# Replacements in a nanobody against a DUF3846 domain-containing protein

The target was a DUF3846 domain-containing protein from unclassified Caudoviricetes.

Target sequence: MATQTALIIPADGSPVREVEYQDKDSYRTMSDGVGGTITTCPGFTMDAWANDDGFALALPLNVRVSQAVRAAYPYGIVGDVIIPKLTPTKRAKLTKMGLL

Starting nanobody, numbered sequentially rather than by an antibody scheme: EVQLVESGGGLVQAGGSLRLSCAASGFTFSINVMTWYRQAPGKEREWVAAIYSDGVTFYADSVKGRFTISRDNSKNTVYLQMNSLKPEDTAVYYCNVQDWENPYTATNYWGQGTQVTVSS

Structure prediction before any mutation:
Amino acid sequence: MATQTALIIPADGSPVREVEYQDKDSYRTMSDGVGGTITTCPGFTMDAWANDDGFALALPLNVRVSQAVRAAYPYGIVGDVIIPKLTPTKRAKLTKMGLL
Amino acid sequence: EVQLVESGGGLVQAGGSLRLSCAASGFTFSINVMTWYRQAPGKEREWVAAIYSDGVTFYADSVKGRFTISRDNSKNTVYLQMNSLKPEDTAVYYCNVQDWENPYTATNYWGQGTQVTVSS
């Protein structure tokens, strides 16, 4: 499928938002979503990306994501988080985590 | 309404200690994550420490081992014990809560801040 949907979970508590993208633009979309170079956001059972320079840039604590993943990853997540390639199964998991 | 009032700031020599308090009201304190941020002149506001309702804590790397966040739910108060203070800890310290009225959006509330100045 050439067209995908990603979920952006902002650190400032504003509403989550969805963005459409093409597979060929995947990296750019993820990078734009977190505001820089991406790294794996720990604590999810699916691909999730955060800003690789988040601590160096003093990005704000993502309270919502940090709380959602704390059982698997008991450290703080900073900055916006982006989750690629949404499916009905991923949406159901994210809803149970309190992220949707 | 939600109110957060920080206190305990001041001037201290490097290597010294301070204890900040944040008195909270107007929301259900015991279920919310309380967070300390700081902002030095000319810099972006940065997170320092957070404490979850179950007592789990997170710290920025720059303060780990020196700062301790705690909470007293009976007094609706969060504390930041700051030890081994360095000049680079000089900042206005703010407490924050993201009050989630629904699963989609939070309102951020901030206190007025308390100044911490660490002299060399």
């Amino acid at each position: 499928m050439a067209t995908q949907t990603a979920l952006i979970i902002p650190a400032d508590g504003s509403p989550v938002r969805e963005v459409e993208y093409q597979d060929k633009d995947s990296y750019r979309t993820m990078s734009d979503g977190v505001g820089g170079t991406i790294t794996t956001c720990p604590g999810f059972t699916m691909d999730a990306w955060a800003n690789d320079d988040g601590f160096a840039l003093a990005l704000p604590l993502n309270v919502r994501v940090s709380q959602a993943v704390r059982a698997a990853y008991p450290y703080g997540i900073v900055g916006d988080v982006i989750i690629p390639k949404l499916t009905p199964t991923k949406r159901a998991k994210l809803t149970k985590m309190g992220l949707l | 309404e939600v109110q957060l009032v920080e206190s305990g700031g001041g001037l201290v020599q490097a290597g010294g200690s301070l204890r900040l308090s944040c008195a909270a009201s107007g929301f259900t304190f015991s279920i919310n994550v309380m967070t300390w941020y700081r902002q030095a002149p000319g810099k972006e506001r940065e997170w320092v420490a957070a404490i979850y309702s179950d007592g789990v804590t997170f710290y920025a790397d720059s303060v780990k081992g020196r700062f301790t966040i705690s909470r007293d739910n009976s007094k609706n108060t969060v504390y930041l014990q700051m030890n081994s203070l360095k000049p680079e800890d000089t900042a206005v310290y703010y407490c924050n809560v993201q009050d989630w009225e629904n699963p989609y959006t939070a309102t951020n509330y901030w206190g007025q801040g308390t100044q911490v100045t660490v002299s060399s």

All structures and binding effects described here came from computation, not from experiment.

1. The first round combined p.Thr35Lys in CDR1, p.Tyr52Lys in CDR2 and p.Ala106Tyr in CDR3. The starting nanobody, which served as the parent, had no reliable placement on the target, so the old residues had no assignable contacts. The variant's predicted affinity decreased. It could not be placed either, leaving no structural explanation, and the parent was kept.

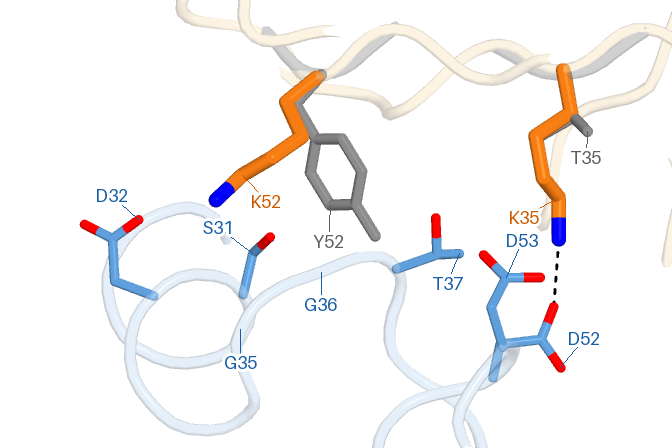
Replacements p.Tyr52Lys and p.Thr35Lys near target Asp32, Asp52 and Asp53, with the old binder laid onto the new pose (old side chains gray, new ones orange, target residues blue). The close-ups each come from a single predicted structure, whose polar contacts are dashed; the text goes by what most predictions agree on, which may be fewer bonds.

2. Next came p.Trp100Tyr in CDR3, where the tryptophan's partners were likewise unknown. The computed verdict was detrimental. With the smaller, more polar ring the binding mode remained uncertain, and the replacement was dropped.

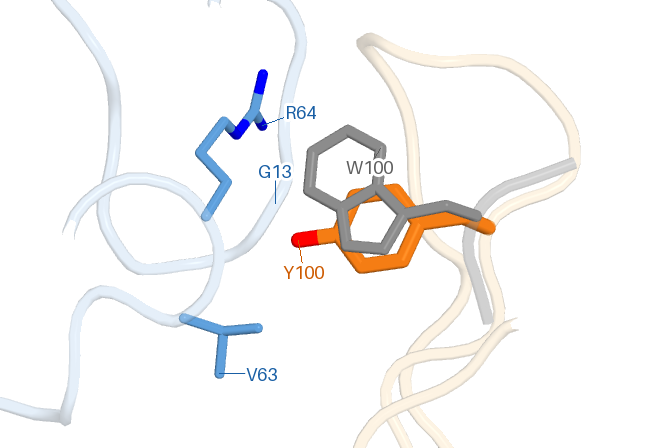
Replacement p.Trp100Tyr with target Gly13, Val63 and Arg64.

3. With p.Gln98Arg, a long cationic side chain replaced a neutral CDR3 amide that had no defined contacts. In the model, this appeared to compromise binding. No trustworthy complex emerged to show why, and the starting sequence remained the parent.

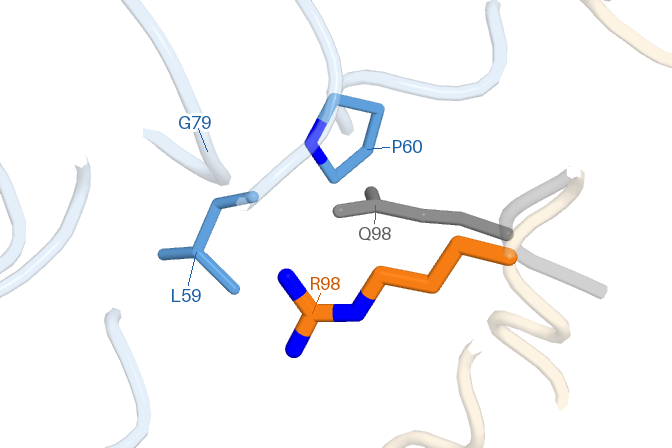
Replacement p.Gln98Arg near target Leu59, Pro60 and Gly79, with the old binder laid onto the new pose.

4. In CDR2, p.Phe58Met exchanged an aromatic ring, also without known partners, for a flexible thioether. This likely made a far tighter binder, by prediction, and the variant became the parent. The nanobody now took up a defined position, with Met58 against target Ser66. Methionine may have adapted to a surface that the rigid ring fitted poorly.

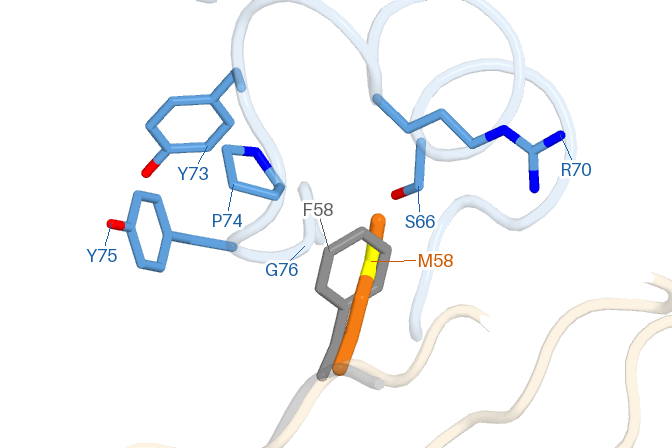
Replacement p.Phe58Met with target Ser66, Arg70 and Tyr73 through Gly76.

5. The replacement p.Asp54Asn altered a CDR2 residue that formed a salt bridge with target Arg70. Predicted affinity fell sharply, and Asp54 stayed. The variant no longer docked convincingly. Since asparagine is nearly the same size as aspartate, the negative charge was probably what mattered.

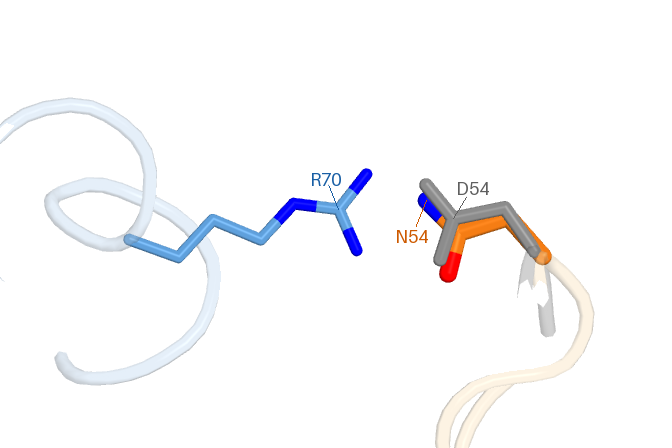
Replacement p.Asp54Asn beside target Arg70, with the variant laid onto the parent's pose.

6. In CDR3, p.Asn108Arg replaced a residue that hydrogen-bonded to the backbone of target Asp12. The calculation judged it strongly detrimental, and it was discarded. The defined binding mode was lost, perhaps because arginine was too long to reproduce the short amide's bond to the main chain.

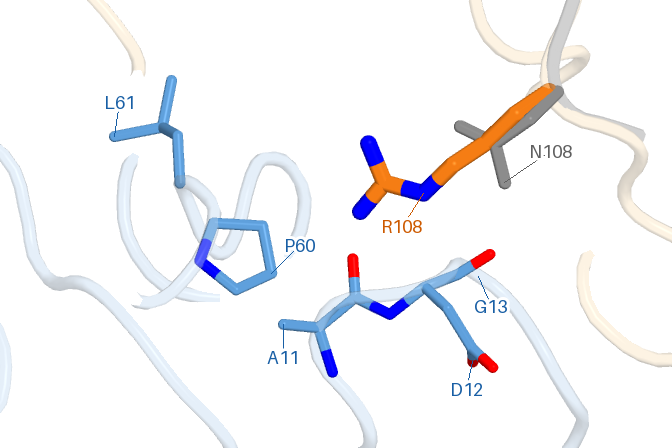
Replacement p.Asn108Arg near target Ala11, Asp12 and Gly13, shown in the parent's pose.

7. This round tried p.Tyr52Glu. The parent's tyrosine lay against target Ser66 and Gln67 and hydrogen-bonded to the Gln67 backbone. The change appeared to compromise modelled binding severely, and Tyr52 was retained. The variant had no dependable placement. A carboxylate was presumably a poor substitute for a broad ring covering this helix.

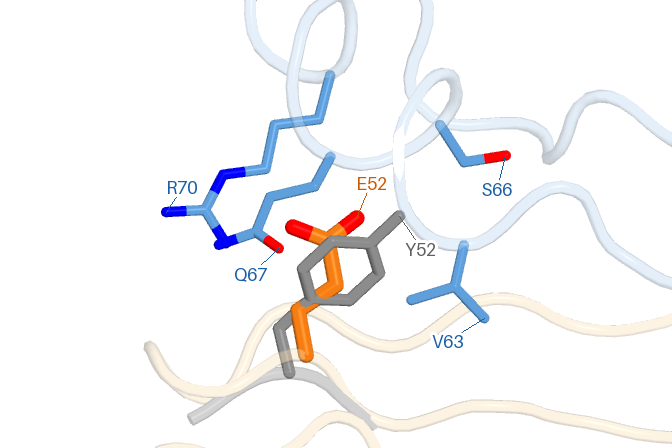
Replacement p.Tyr52Glu with target Val63, Ser66, Gln67 and Arg70, shown in the parent's pose.

8. The opposite charge followed with p.Tyr52Lys, at the same contact with target Ser66 and Gln67. The nanobody was predicted to bind far more loosely than the parent, which was kept. Again no clear complex formed. That both charges fared badly suggested a need for ring packing or a neutral side chain here.

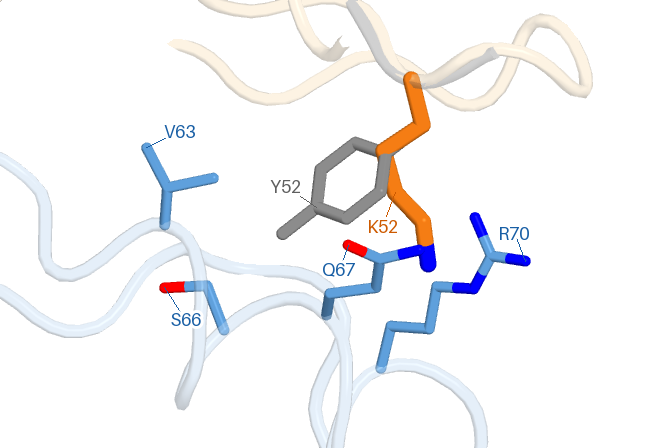
Replacement p.Tyr52Lys with target Val63, Ser66, Gln67 and Arg70, shown in the parent's pose.

9. The replacement p.Tyr59Met changed a CDR2 residue that made no persistent contact with the target. Computed affinity increased, and this became the parent. Met59 made no lasting contact either, but the nanobody shifted. Its Trp47 met target Pro60 and left Phe55, its Val56 reached target Arg70, and its Met58 reached target Leu61, while its Tyr37 lost target Pro60 and a bond to the Leu61 backbone. The benefit was probably indirect, and the contacts did not reveal its source.

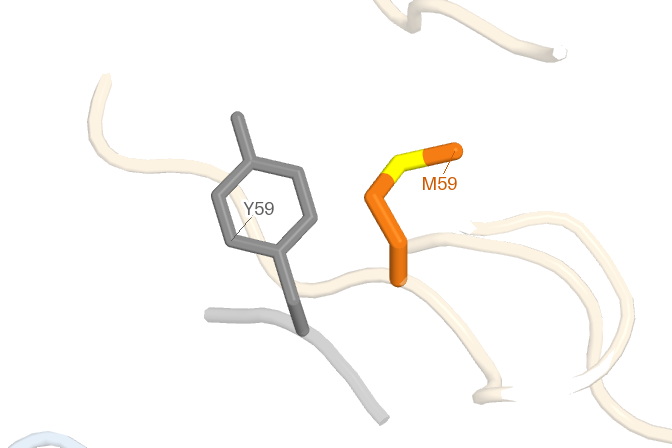
Replacement p.Tyr59Met, with no target residue close enough to be drawn.

10. This round combined p.Tyr52Arg, p.Pro103Ser and p.Ala106Ser. Binder Tyr52 now touched target Gln67 and bonded to the Val63 backbone. Binder Pro103 shared a main-chain hydrogen bond with target Val16 and nestled against Val16, Leu99 and Leu100, while binder Ala106 only grazed target Gly13 through Pro15 and Arg64. The computed verdict was strongly detrimental, and none was kept. No reliable arrangement was found. A charge at position 52 was a plausible cause, but could not be separated from the two serines.

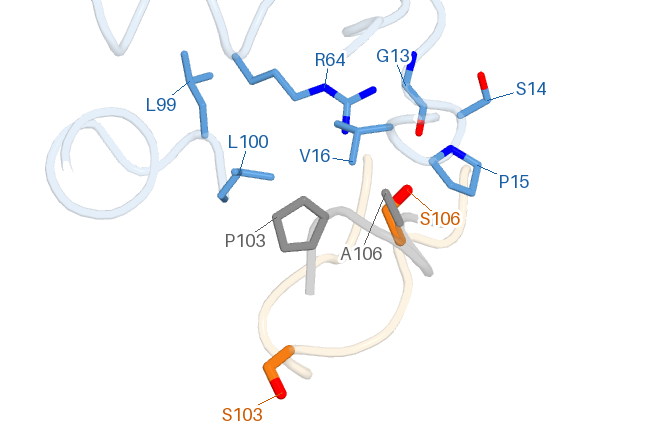
Replacements p.Pro103Ser and p.Ala106Ser near target Gly13 through Val16, Leu99 and Leu100, shown in the parent's pose.

11. With p.Val56Phe, a ring replaced the CDR2 valine that rested on target Arg70. In the model this appeared neutral, so the parent was unchanged. Phe56 touched target Pro74 as well as Arg70, and binder Tyr52 regained its bond to the target's Gln67 backbone. There was evidently room for the ring, although the added contact brought no clear benefit.

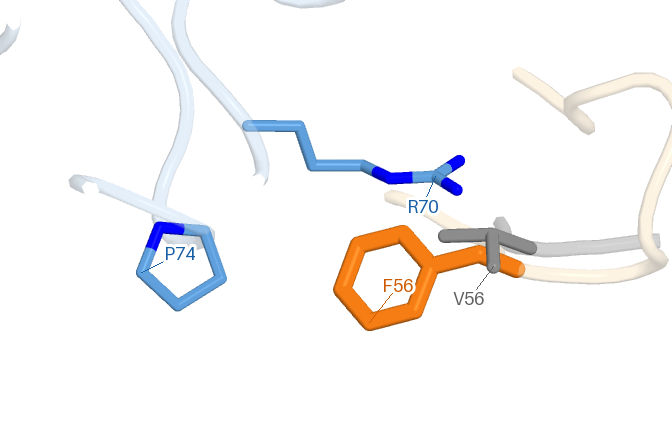
Replacement p.Val56Phe with target Arg70 and Pro74.

12. In CDR3, p.Tyr104Leu, p.Thr107Ser and p.Asn108Phe came together. Tyr104 had contacted target Val16, Glu18 and Leu100, with a hydrogen bond to Glu18. Thr107 had brushed target Gly13, and Asn108 had lain against that glycine while bonding to the target's Asp12 backbone. The prediction was a much looser binder, and the set was dropped. Leu104 only skimmed target Pro15 and Val16, Ser107 still brushed the glycine, and Phe108 sat on target Asp12 and Gly13 without the hydrogen bond. Lost polar bonds and thinner packing could both have contributed.

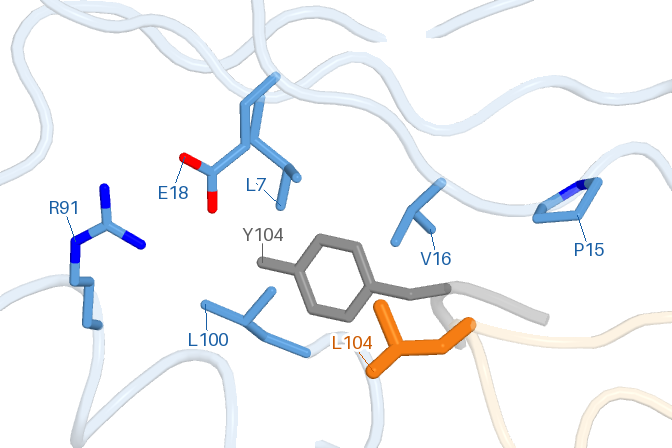
Replacement p.Tyr104Leu with target Pro15, Val16, Glu18 and Leu100.

13. The replacement p.Trp100Tyr returned, now in a parent whose tryptophan lay across target Val63 and Arg64. Predicted affinity decreased greatly, and the parent stood. Tyr100 kept only the arginine contact. Binder Tyr52 moved its hydrogen bond from the backbone of target Val63 to that of Ser66, and binder Val56 and Gln98 lost target Arg70 and Gly13, respectively. In this setting the smaller ring seemed to cover too little of the helix, despite new framework contacts.

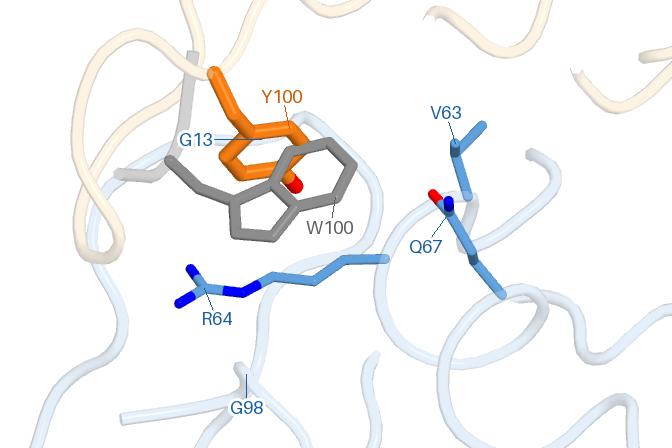
Replacement p.Trp100Tyr with target Gly13, Val63, Arg64 and Gln67.

14. Next, p.Pro103Glu replaced the proline that bonded to the main chain of target Val16 and sat among Val16, Leu99 and Leu100. The calculation found it detrimental, and Pro103 stayed. Glu103 made none of those contacts, and its backbone bonded to target Arg64 instead. A charged side chain probably suited that hydrophobic patch poorly, and the loop may also have missed proline's stiffness.

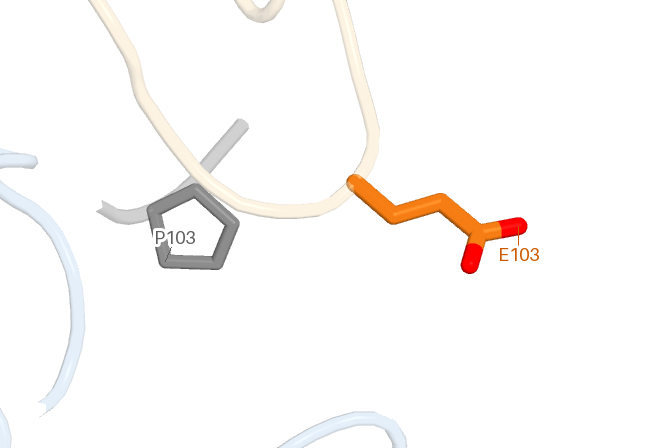
Replacement p.Pro103Glu, with the old binder laid onto the new pose and no target residue near enough to be drawn.

15. This round joined p.Tyr52Phe, p.Val56Phe and p.Trp100Tyr. In the parent, Tyr52 touched target Gln67 and bonded to the Val63 backbone, Val56 rested on target Arg70, and Trp100 covered target Val63 and Arg64. Together they appeared to boost modelled binding, and all three were carried forward. Phe52 lay on target Ser66 and Gln67, Phe56 on target Arg70 and Pro74, and Tyr100 on target Arg64. The nanobody shifted, restoring its Tyr37 to target Pro60 and the Leu61 backbone, and its Trp47 to target Phe55. Alone, p.Val56Phe had been neutral and p.Trp100Tyr harmful. Removing the hydroxyl at position 52 may have let the rings settle differently, but p.Tyr52Phe was never tested alone, so the gain belonged to the combination.

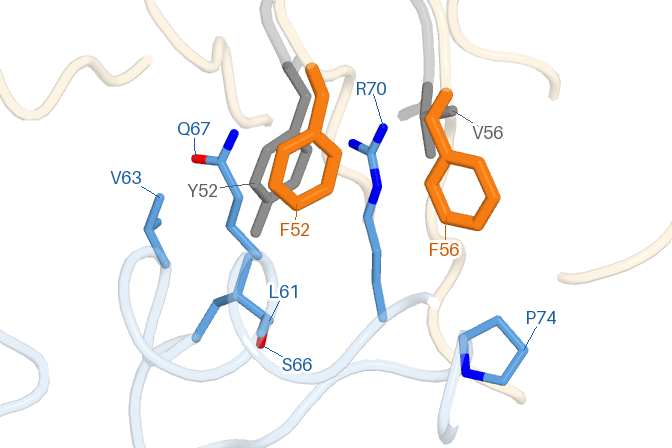
Replacements p.Tyr52Phe and p.Val56Phe with target Ser66, Gln67, Arg70 and Pro74.

16. The new parent received p.Phe56Leu, p.Met58Tyr and p.Tyr104Phe. Phe56 had contacted target Arg70 and Pro74, Met58 had fitted among target Ser66, Arg70, Pro74 and Tyr75, and the Tyr104 backbone had bonded to target Arg64. The variant was expected to bind far more loosely and was set aside. In a shifted complex, Leu56 kept only the arginine, Tyr58 lay on target Leu61, Tyr75 and Gly76 and bonded to the Pro74 backbone, and Phe104 met target Val16 and Leu100. Binder Tyr37 and Gln98 lost their bonds to the target backbone. A ring at position 58 may again have fitted poorly, although no replacement was isolated.

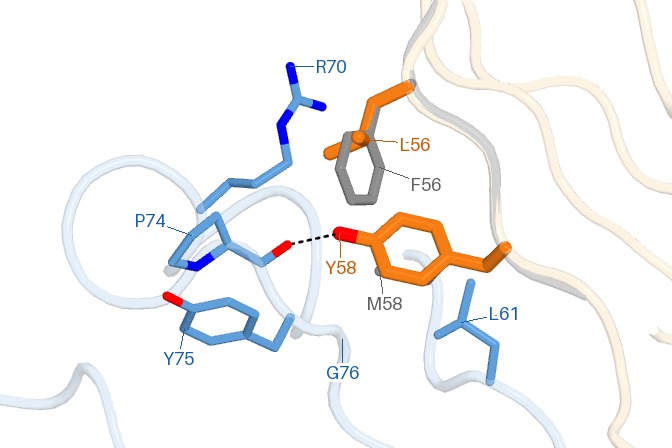
Replacements p.Met58Tyr and p.Phe56Leu near target Leu61, Arg70, Pro74 and Tyr75, with the old binder laid onto the new pose.

17. With p.Tyr104Ile, a branched aliphatic residue replaced the tyrosine whose backbone bonded to target Arg64. Computed affinity dropped steeply, and Tyr104 was retained. Ile104 lacked that bond and made only glancing contact with target Pro15 and Val16, while binder Thr105 lost target Pro15. Because the bond had involved the main chain, the side chain probably acted through the shape of CDR3.

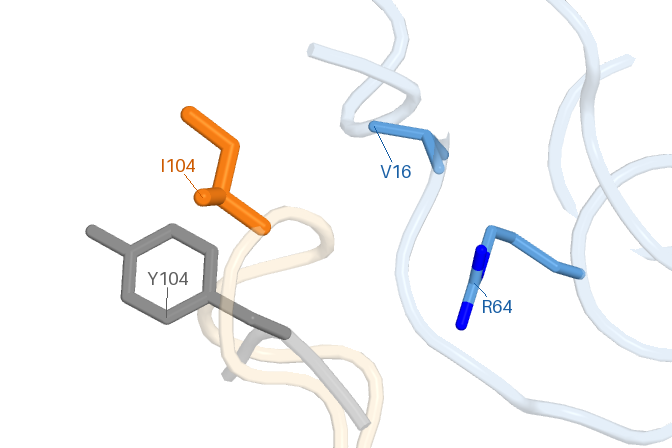
Replacement p.Tyr104Ile with target Val16 and Arg64.

18. The replacement p.Phe56Arg changed the ring that lay on target Arg70 and Pro74. The predicted effect was strongly detrimental, and Phe56 stayed. The variant could not be placed with any certainty. Repulsion from target Arg70 was a likely reason, since uncharged valine and phenylalanine had both been accommodated.

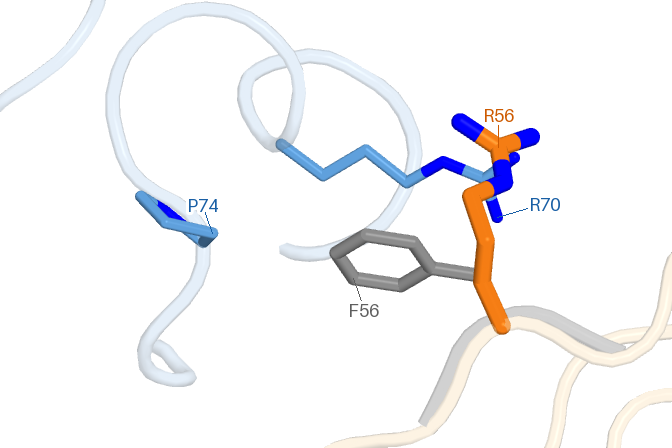
Replacement p.Phe56Arg with target Arg70 and Pro74, shown in the parent's pose.

19. This round combined p.Ala50Trp, p.Phe52Trp and p.Tyr100Glu. Ala50 in CDR2 had scarcely reached target Leu61, Phe52 had covered target Ser66 and Gln67, and Tyr100 had leaned on target Arg64. In the model the set appeared to compromise binding severely, and it was rejected. No well-defined complex remained. Two tryptophans may have crowded CDR2, or glutamate may have failed to replace the ring's packing, but these effects could not be separated.

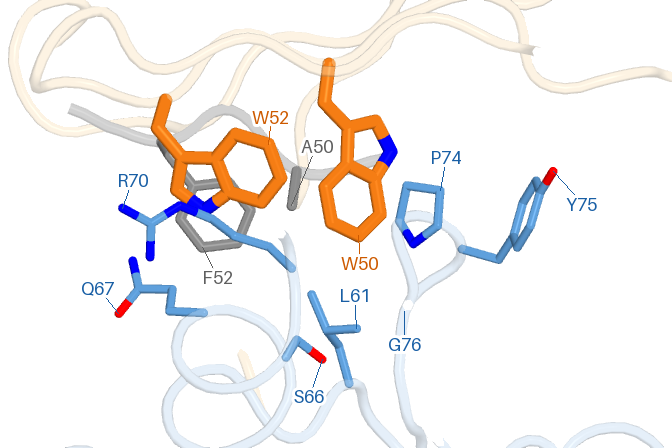
Replacements p.Phe52Trp and p.Ala50Trp with target Leu61, Ser66, Gln67 and Arg70.

The best design was the parent established in round 15, carrying p.Tyr52Phe, p.Val56Phe, p.Phe58Met, p.Tyr59Met and p.Trp100Tyr. It was predicted to bind far better than the starting nanobody, through a confidently modelled interface.

Final sequence: EVQLVESGGGLVQAGGSLRLSCAASGFTFSINVMTWYRQAPGKEREWVAAIFSDGFTMMADSVKGRFTISRDNSKNTVYLQMNSLKPEDTAVYYCNVQDYENPYTATNYWGQGTQVTVSS

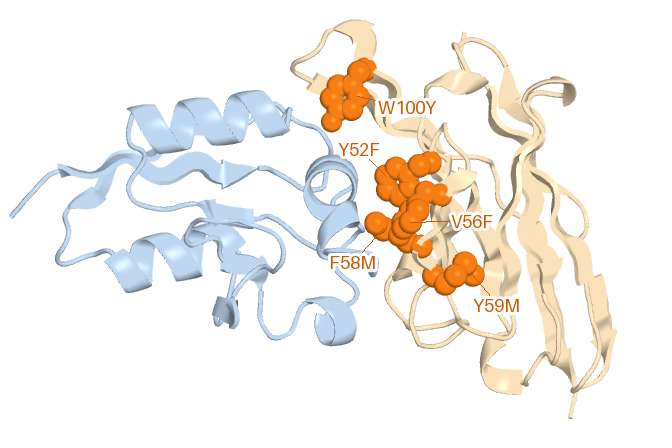
The whole final complex, with the target pale blue, the binder pale orange and the side chains that differ from the start as orange spheres.

Against this target, the predictions favored a largely hydrophobic CDR2 over the helix bearing target Ser66, Gln67 and Arg70 and the loop at Pro74 and Tyr75. On the binder, that meant a flexible methionine at 58, phenylalanine or tyrosine at 52, a nonpolar residue at 56, and aspartate at 54 to pair with target Arg70. Met59 helped without a steady contact of its own. Alongside, binder Val33 covered target Val63, and framework Tyr37 and Trp47 engaged target Phe55, Pro60 and Leu61.

In CDR3 they favored hydrogen bonds to the target's main chain, from binder Gln98, Asn108 and Ala106 to target Ala11, Asp12 and Gly13, respectively, with binder Thr105 resting on target Pro15. They also favored keeping Pro103 and Tyr104, and an aromatic ring at 100 against target Arg64, where tyrosine was acceptable only in the company of Phe52 and Phe56.

The changes to avoid, by these predictions, were a charge at binder position 52, a positive charge at 56, loss of the charge at 54, glutamate at 103, an aliphatic residue at 104 and a bulky one at 108. Aromatic rings at 58 also appeared unfavorable.